Designing a minibinder against an Embleya SH3b domain-containing protein

A surface made of short strands and a glycine-rich loop poses an awkward chemical problem. It offers exposed backbone, small hydrophobic side chains and acidic groups close together, so a binder must cover the nonpolar patches without stranding the polar atoms beside them. Here that surface belongs to an SH3b domain-containing protein from Embleya, and the binder is a helical protein of 65 residues. All structures and binding effects described below are computed, and none has been measured.

Target sequence: MSPVSRLLVRAGTAVVVATLALAGNASAAPHHAPPTASAAHAPGHPAGVQCNVNDDNVTYRNGPGTEYKALGTVNRGQEFDVGGQSGEWYQGDLPGIANGVWIHVGDVDC

Starting binder: SKKEELIKRMLEFLKRNAGDFSRFAIRMMIRILQNMMKKGGSGPDKFEKWFERQKRFLARRRRRR

In silico complex, binder last:
């Protein structure tokens, strides 16, 4: 039961606006995301094997399995720098696209 | 032979550069080398092209930093 929730929905627009303004102020941080956000750039991040995607419309995911979120697709010839494996899934970096993502081994030629 | 030369070059490459590669990458590279050596495997020409790509990949990483 949330009687405040019903009132907050109608008046919540005004309260939400004030809260968002505070959150926006709190993120008056520097101009860009730090260049070291990528794990691939960290001093201890070793190179993988350079492999290639072998089919069109290959999905890359945030984890090793079809139950993990699909992040996007890539096509035949895309470089994939493979640094790990869990089951039938390689983990690696897609240069210029995403780092630390998972692709099914059947869709990758190493 | 060409296979023997490629084996020597690959082993020397790994000896010099293993610290830049994950343990997974080292194991996979050794598996690919073994496949080049076996009868009916990939053969020396394909392996050489693959090997040159790995060298270029490592050089690219080093230049970025």
């Amino acid at each position: 039961m949330s009687p405040v929730s019903r009132l907050l929905v109608r008046a919540g627009t005004a309260v939400v606006v004030a809260t968002l303004a505070l959150a926006g102020n709190a993120s008056a941080a520097p101009h860009h995301a730090p260049p070291t956000a990528s794990a691939a750039h960290a001093p201890g991040h070793p190179a993988g094997v350079q492999c290639n995607v072998n089919d069109d419309n290959v999905t890359y995911r945030n984890g090793p399995g079809t139950e993990y979120k699909a992040l996007g697709t890539v096509n035949r010839g895309q470089e994939f720098d493979v640094g790990g494996q869990s089951g039938e899934w390689y983990q690696g970096d897609l240069p210029g696209i995403a780092n630390g993502v998972w692709i099914h081994v059947g869709d990758v030629d190493c | 032979s060409k296979k023997e030369e490629l084996i020597k070059r690959m082993l020397e490459f790994l000896k010099r550069n293993a610290g830049d590669f994950s343990r997974f990458a080292i194991r996979m590279m050794i598996r690919i080398l073994q496949n080049m050596m076996k009868k009916g495997g990939s053969g020396p020409d394909k392996f050489e092209k693959w090997f040159e790509r790995q060298k270029r990949f490592l050089a690219r990483r080093r230049r970025r930093r």

In the starting model, binder residues 20 to 22 lie along the target's H45 to G48 loop. The binder's second helix covers target V49, V82 to Q85, Y90 and C110, while its third runs past target Q50, E79 and D81. Each candidate carries substitutions in the binder and is compared with the template, the best design up to that point.

1. The first candidate combines W50F and R60K in the third helix. Binder W50 only grazes target V49, Q50 and C110, and R60 forms a salt bridge with target E79. Against the target, the variant is predicted to perform far better than the starting design, and it becomes the template. F50 settles against V49 and C110, while K60 only brushes E79 and a few contacts elsewhere lapse. The smaller ring may fit this hydrophobic patch better, although the two substitutions are not tested separately.

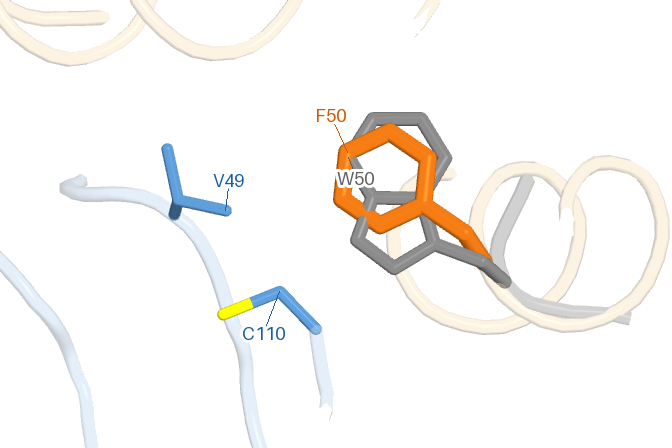
W50F beside target V49 and C110, with the old binder overlaid on the new pose, the old side chain in gray, the new one in orange and target residues in blue. The close-ups each come from a single predicted structure, whose polar contacts are dashed; a bond that most other predictions lack is treated as absent in the text.

2. R61G removes a third-helix arginine that hydrogen-bonds to the backbone of target H45 and rests against A47. By the model's reckoning, the variant is a weaker binder than the template. G61 makes only glancing contact with target H41 to P43, and small gains elsewhere do not compensate. The arginine probably helps to hold the target loop, and glycine may also loosen the helix.

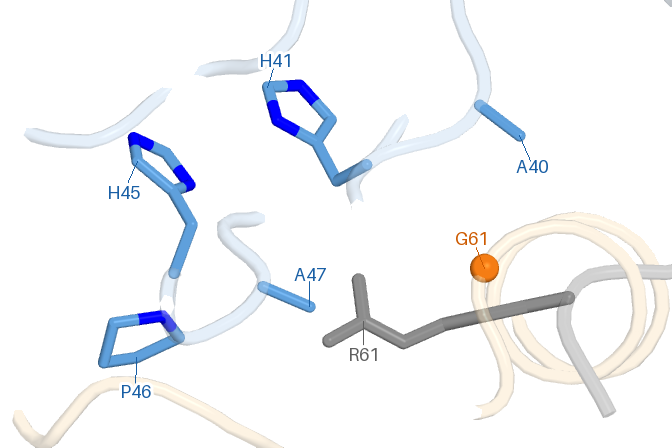
R61G with target A40, H41, H45, P46 and A47.

3. F21E is paired with R65I. Binder loop residue F21 lies against target A47, whereas the terminal R65 has no lasting contact. It seems from the prediction that the variant binds much less strongly than the template. No reliable pose emerges. A carboxylate would be a poor partner for the alanine's methyl group, but a contribution from R65I cannot be excluded.

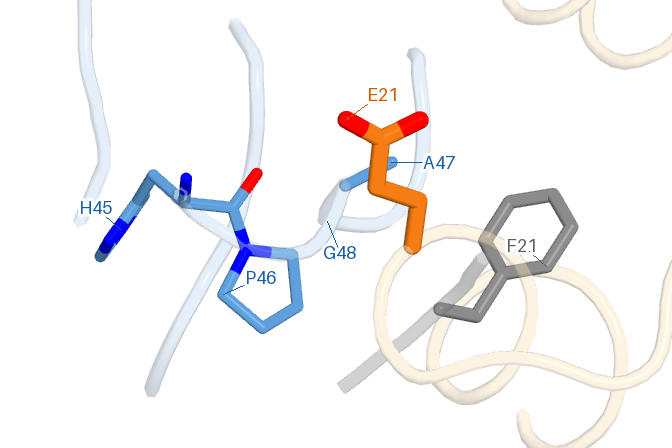
F21E overlaid on the template's pose, near target H45 to G48.

4. D20S and F24S introduce serines into the first and second helices. D20 makes a backbone-to-backbone hydrogen bond with target A47, and F24 covers target V82, G83, G84 and Q85. Our model estimates that the pair greatly diminishes binding. Neither serine keeps a contact, and the binder shifts, losing the interactions of its F21 with A47 and its R61 with H45. Serine presumably cannot cover the flat glycine stretch as a ring does, though either substitution could contribute.

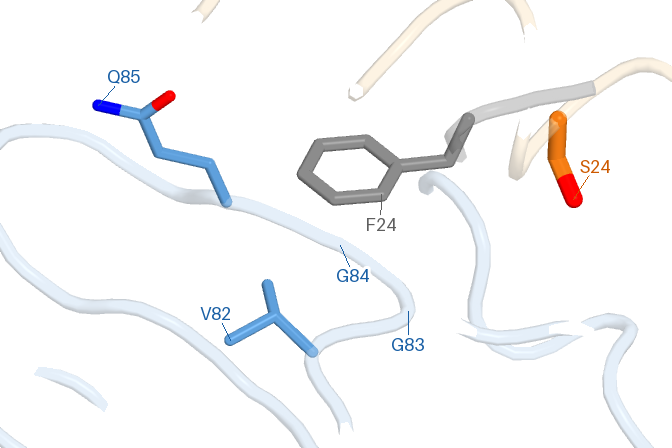
F24S with target V82 to Q85.

5. Q54M is combined with R65S. In the third helix, Q54 lies against target Q50 and hydrogen-bonds to its backbone, while R65 is free of the interface. The pair is predicted to render the binder much less potent, and the model cannot place it with confidence. Methionine has a similar reach to glutamine but lacks its amide, so the lost hydrogen bond is a likely, though unisolated, cause.

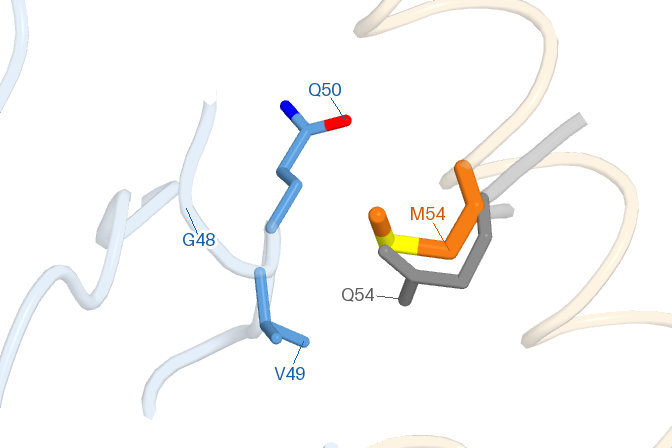
Q54M with target G48, V49 and Q50.

6. K60F and R65H alter the binder's C-terminal end, where K60 lightly touches target E79 and R65 has no stable partner. Against the target, the variant is expected to perform on par with the template, which is retained. F60 makes no persistent contact, and H65 rests on target P43. Neither positive charge appears essential, unless opposing effects cancel.

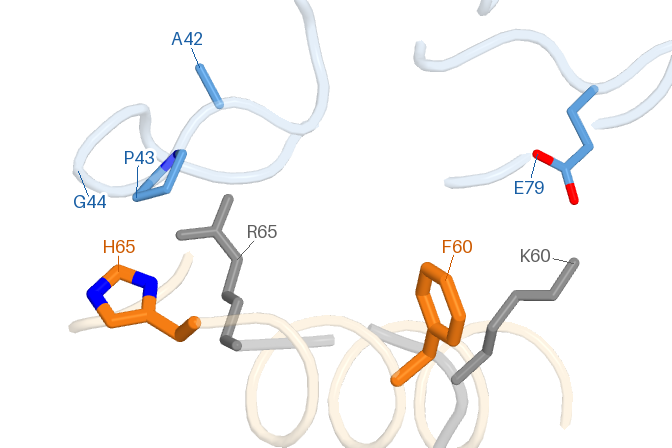
R65H and K60F with target A42, P43, G44 and E79.

7. D20E and F21L change neighbouring residues that meet target A47, through a backbone hydrogen bond and nonpolar contact respectively. By the model's reckoning, the variant is about as good a binder as the template, and it is not adopted. E20 preserves the hydrogen bond, L21 skims target P46 to G48, and binder S22 gains a hydrogen bond to the A47 backbone. Keeping an acid at 20 and a hydrophobe at 21 may be sufficient.

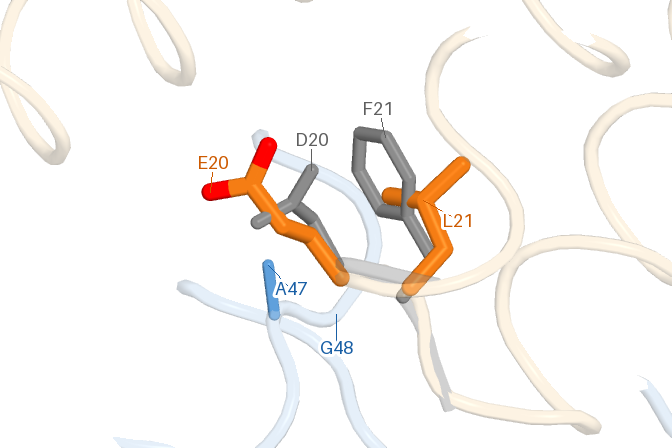
F21L and D20E near target A47 and G48, with the old binder overlaid on the new pose.

8. R53Q replaces a third-helix arginine that lies against target Q50 and hydrogen-bonds to N52 and the backbone of C110. The variant seems, in the model, to bind more strongly, and it becomes the template. Q53 keeps the Q50 and N52 contacts but exchanges the bond to C110 for one to the Q50 backbone, and binder F57 gains contact with target A47. A shorter, neutral amide may match this strand more closely.

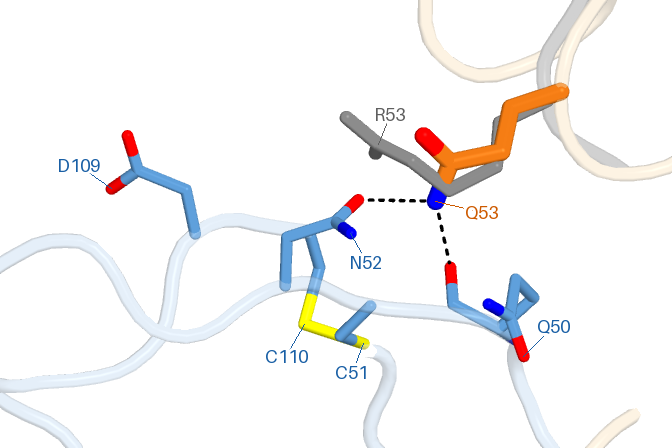
R53Q with target Q50, C51, N52, D109 and C110.

9. I32V accompanies F57H. In the second helix I32 scarcely reaches target C110, and in the third F57 lies against target A47 and Q50. Our model estimates that the pair diminishes binding. H57 hydrogen-bonds to the backbone of target G48 and touches Q50 and D81, and binder R61 gains a salt bridge to D81. However, V32 loses touch with the target, and binder R31 loses its hydrogen bond to Q85. The new polar contacts may not repay the reduced nonpolar cover.

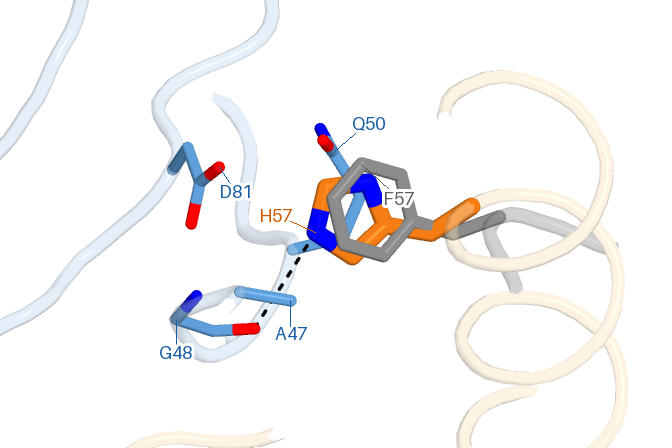
F57H with target A47, G48, Q50 and D81.

10. R31D and F57R replace the second-helix arginine bonded to target Q85 and the ring resting on target A47 and Q50. Together they are predicted to render the binder less potent. R57 touches Q50, bonds to the G48 backbone and forms a salt bridge with target D81, but D31 finds no partner and binder Q53 loses its bond to the Q50 backbone. These losses and the missing ring could each outweigh the new charge pair.

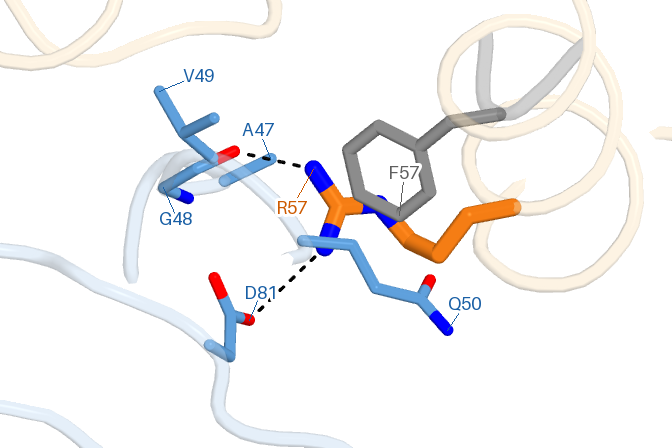
F57R with target A47 to Q50 and D81.

11. F57L, made alone, exchanges the ring against target A47 and Q50 for a branched aliphatic group. The variant is predicted to perform far worse than the template, and no dependable complex is obtained. Hydrophobicity is evidently not enough at this position, which suggests that the reach or flat face of the ring matters.

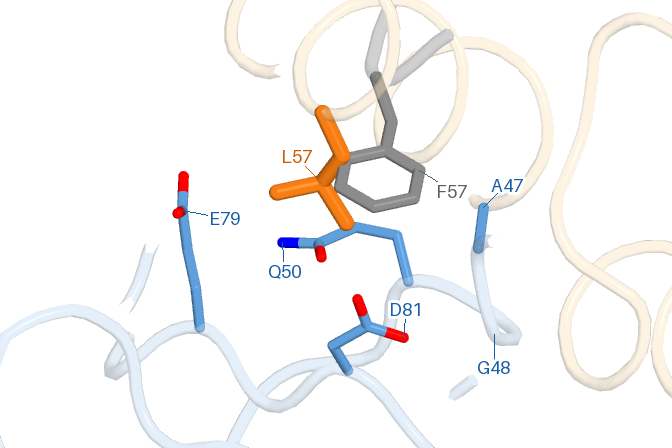
F57L overlaid on the template's pose, with target A47, G48, Q50, E79 and D81.

12. D20M changes the first-helix residue whose backbone bonds to target A47. By the model's reckoning, the variant is a far weaker binder, with no well-defined pose. The contacts do not explain this, since methionine has the same backbone groups. The tolerance of glutamate in candidate 7 suggests that an acid here may support the binder's own structure at the end of the helix.

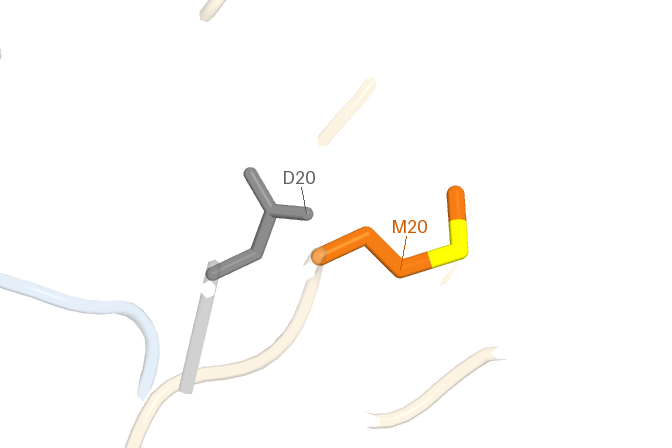
D20M overlaid on the template's pose, with no target residue near enough to be drawn.

13. F57Y and R64A both lie in the third helix, where F57 contacts target A47 and Q50 and R64 has no regular partner. The variant seems from the calculation to bind more strongly, and it becomes the template. Y57 lies against Q50 and D81 and hydrogen-bonds to D81, although binder Q53 gives up its bond to the Q50 backbone. A64 stays clear of the target. Tyrosine plausibly helps by keeping a full six-membered ring while adding a donor for the carboxylate, but its effect is not separated from that of R64A.

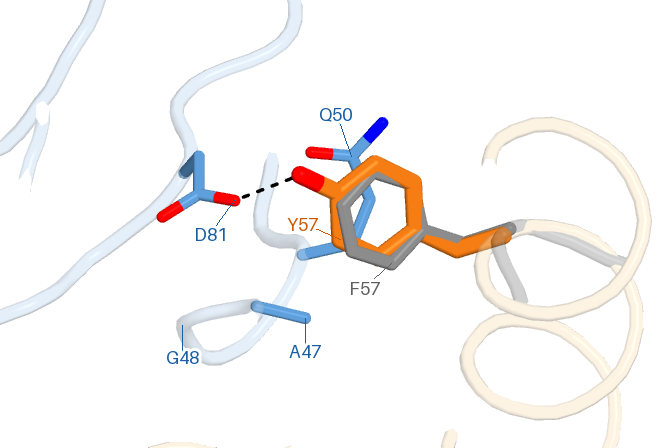
F57Y with target A47, G48, Q50 and D81.

14. S22Y is combined with R61T. Binder loop residue S22 bonds backbone to backbone with target A47, while R61 touches A47, bonds to the H45 backbone and, in this template, forms a salt bridge with target D81. Our model estimates that the pair sharply diminishes binding, leaving the pose uncertain. Threonine is probably too short to replace arginine, in keeping with R61G, and tyrosine may also crowd the loop.

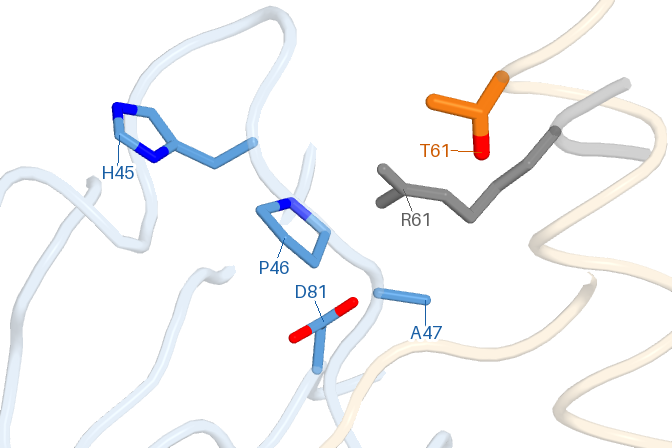
R61T overlaid on the template's pose, with target H45, P46, A47 and D81.

15. M28P and F50A alter the hydrophobic centre of the interface. Second-helix M28 contacts target V49, V82, Y90 and C110, and binder F50 shares V49 and C110. The substitutions are predicted to render the binder far less potent, and no convincing pose is found. Proline is likely to disrupt the helix and alanine to leave a gap, and either might suffice.

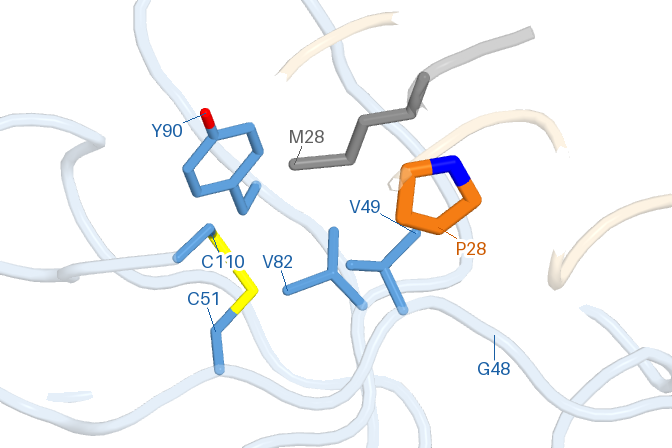
M28P overlaid on the template's pose, with target G48, V49, C51, V82, Y90 and C110.

16. F24N and F50W replace the binder's rings over target V82 to Q85 and over target V49 and C110. Against the target, the variant is expected to perform far worse than the template, and its placement is unresolved. Tryptophan is present at 50 in the starting design, which does adopt a pose, so suspicion falls more on the small polar residue at 24, though both may contribute.

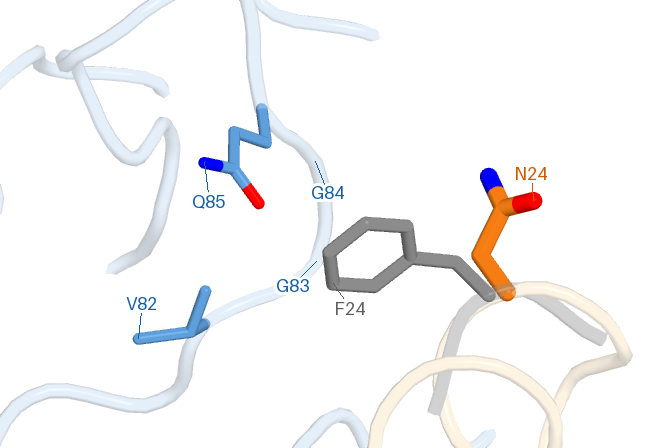
F24N overlaid on the template's pose, with target V82 to Q85.

17. D20G and R31S change the residues that hydrogen-bond to target A47, through the backbone, and to target Q85. By the model's reckoning, the variant is a much weaker binder and cannot be reliably positioned. Serine probably falls short of Q85, and glycine again removes the acid at 20, but their shares of the loss are unknown.

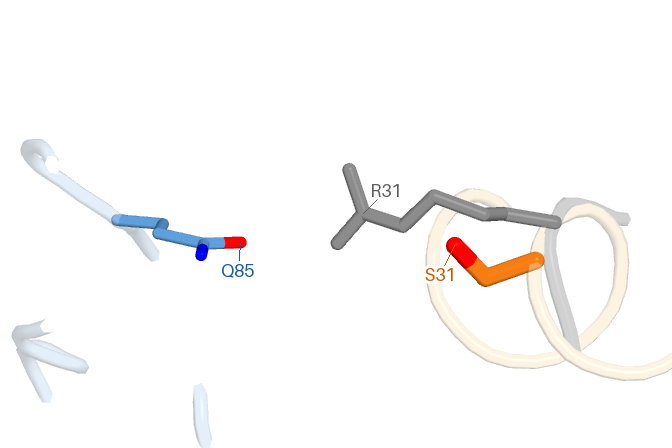
R31S overlaid on the template's pose, with target Q85.

18. F24L, made alone, places leucine where the phenyl ring covers target V82 to Q85. It seems from the model that the variant binds far less strongly, and no trustworthy pose results. Together with the serine and asparagine variants, this suggests that the exposed backbone of G83 and G84 calls for a broad, flat partner.

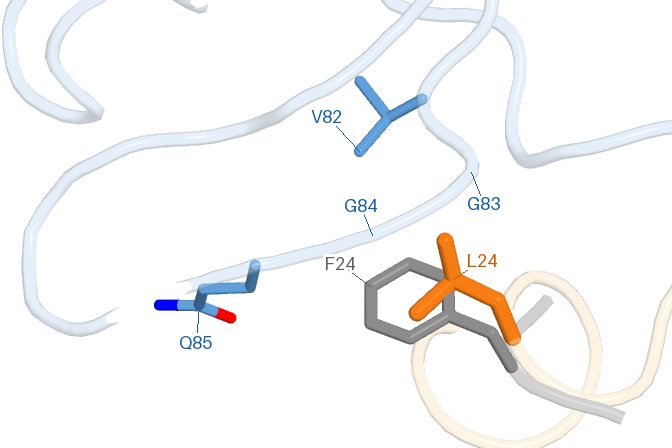
F24L overlaid on the template's pose, with target V82 to Q85.

The best design is candidate 13, which carries W50F, R53Q, F57Y, R60K and R64A. It is predicted to bind far better than the starting design, with a confidently modelled interface in which its K60 forms a salt bridge with target E79.

Final binder: SKKEELIKRMLEFLKRNAGDFSRFAIRMMIRILQNMMKKGGSGPDKFEKFFEQQKRYLAKRRRAR

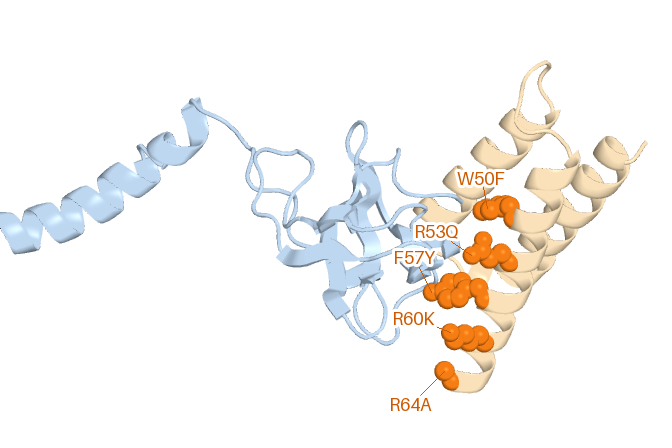
The whole final complex, with the target in pale blue, the binder in pale orange and the side chains that differ from the start as orange spheres.

The predictions favor a binder that sets flat rings and well-fitted hydrophobes among polar contacts to the target's backbone. At binder position 24 they favor phenylalanine over the target's glycine stretch, and at 57 a six-membered aromatic ring, with tyrosine able to bond to target D81. Leucine serves at neither position. Binder M28 and F50 cover the patch around target V49 and C110, although the evidence for both comes from paired substitutions.

Around this core, the predictions favor glutamines at binder positions 53 and 54 along target Q50 and N52, arginine at 61 for target H45 and D81, and probably arginine at 31 for Q85. Beside target A47, the binder appears to need an acid at 20 and a hydrophobe at 21, with serine retained at 22. Positions 60, 64 and 65 look more permissive. The changes to avoid are shrinking the rings at 24 and 57, removing the acid at 20, shortening R61 and placing proline in the second helix, and an added hydrogen bond or salt bridge is no assurance of better predicted binding when other contacts are given up for it.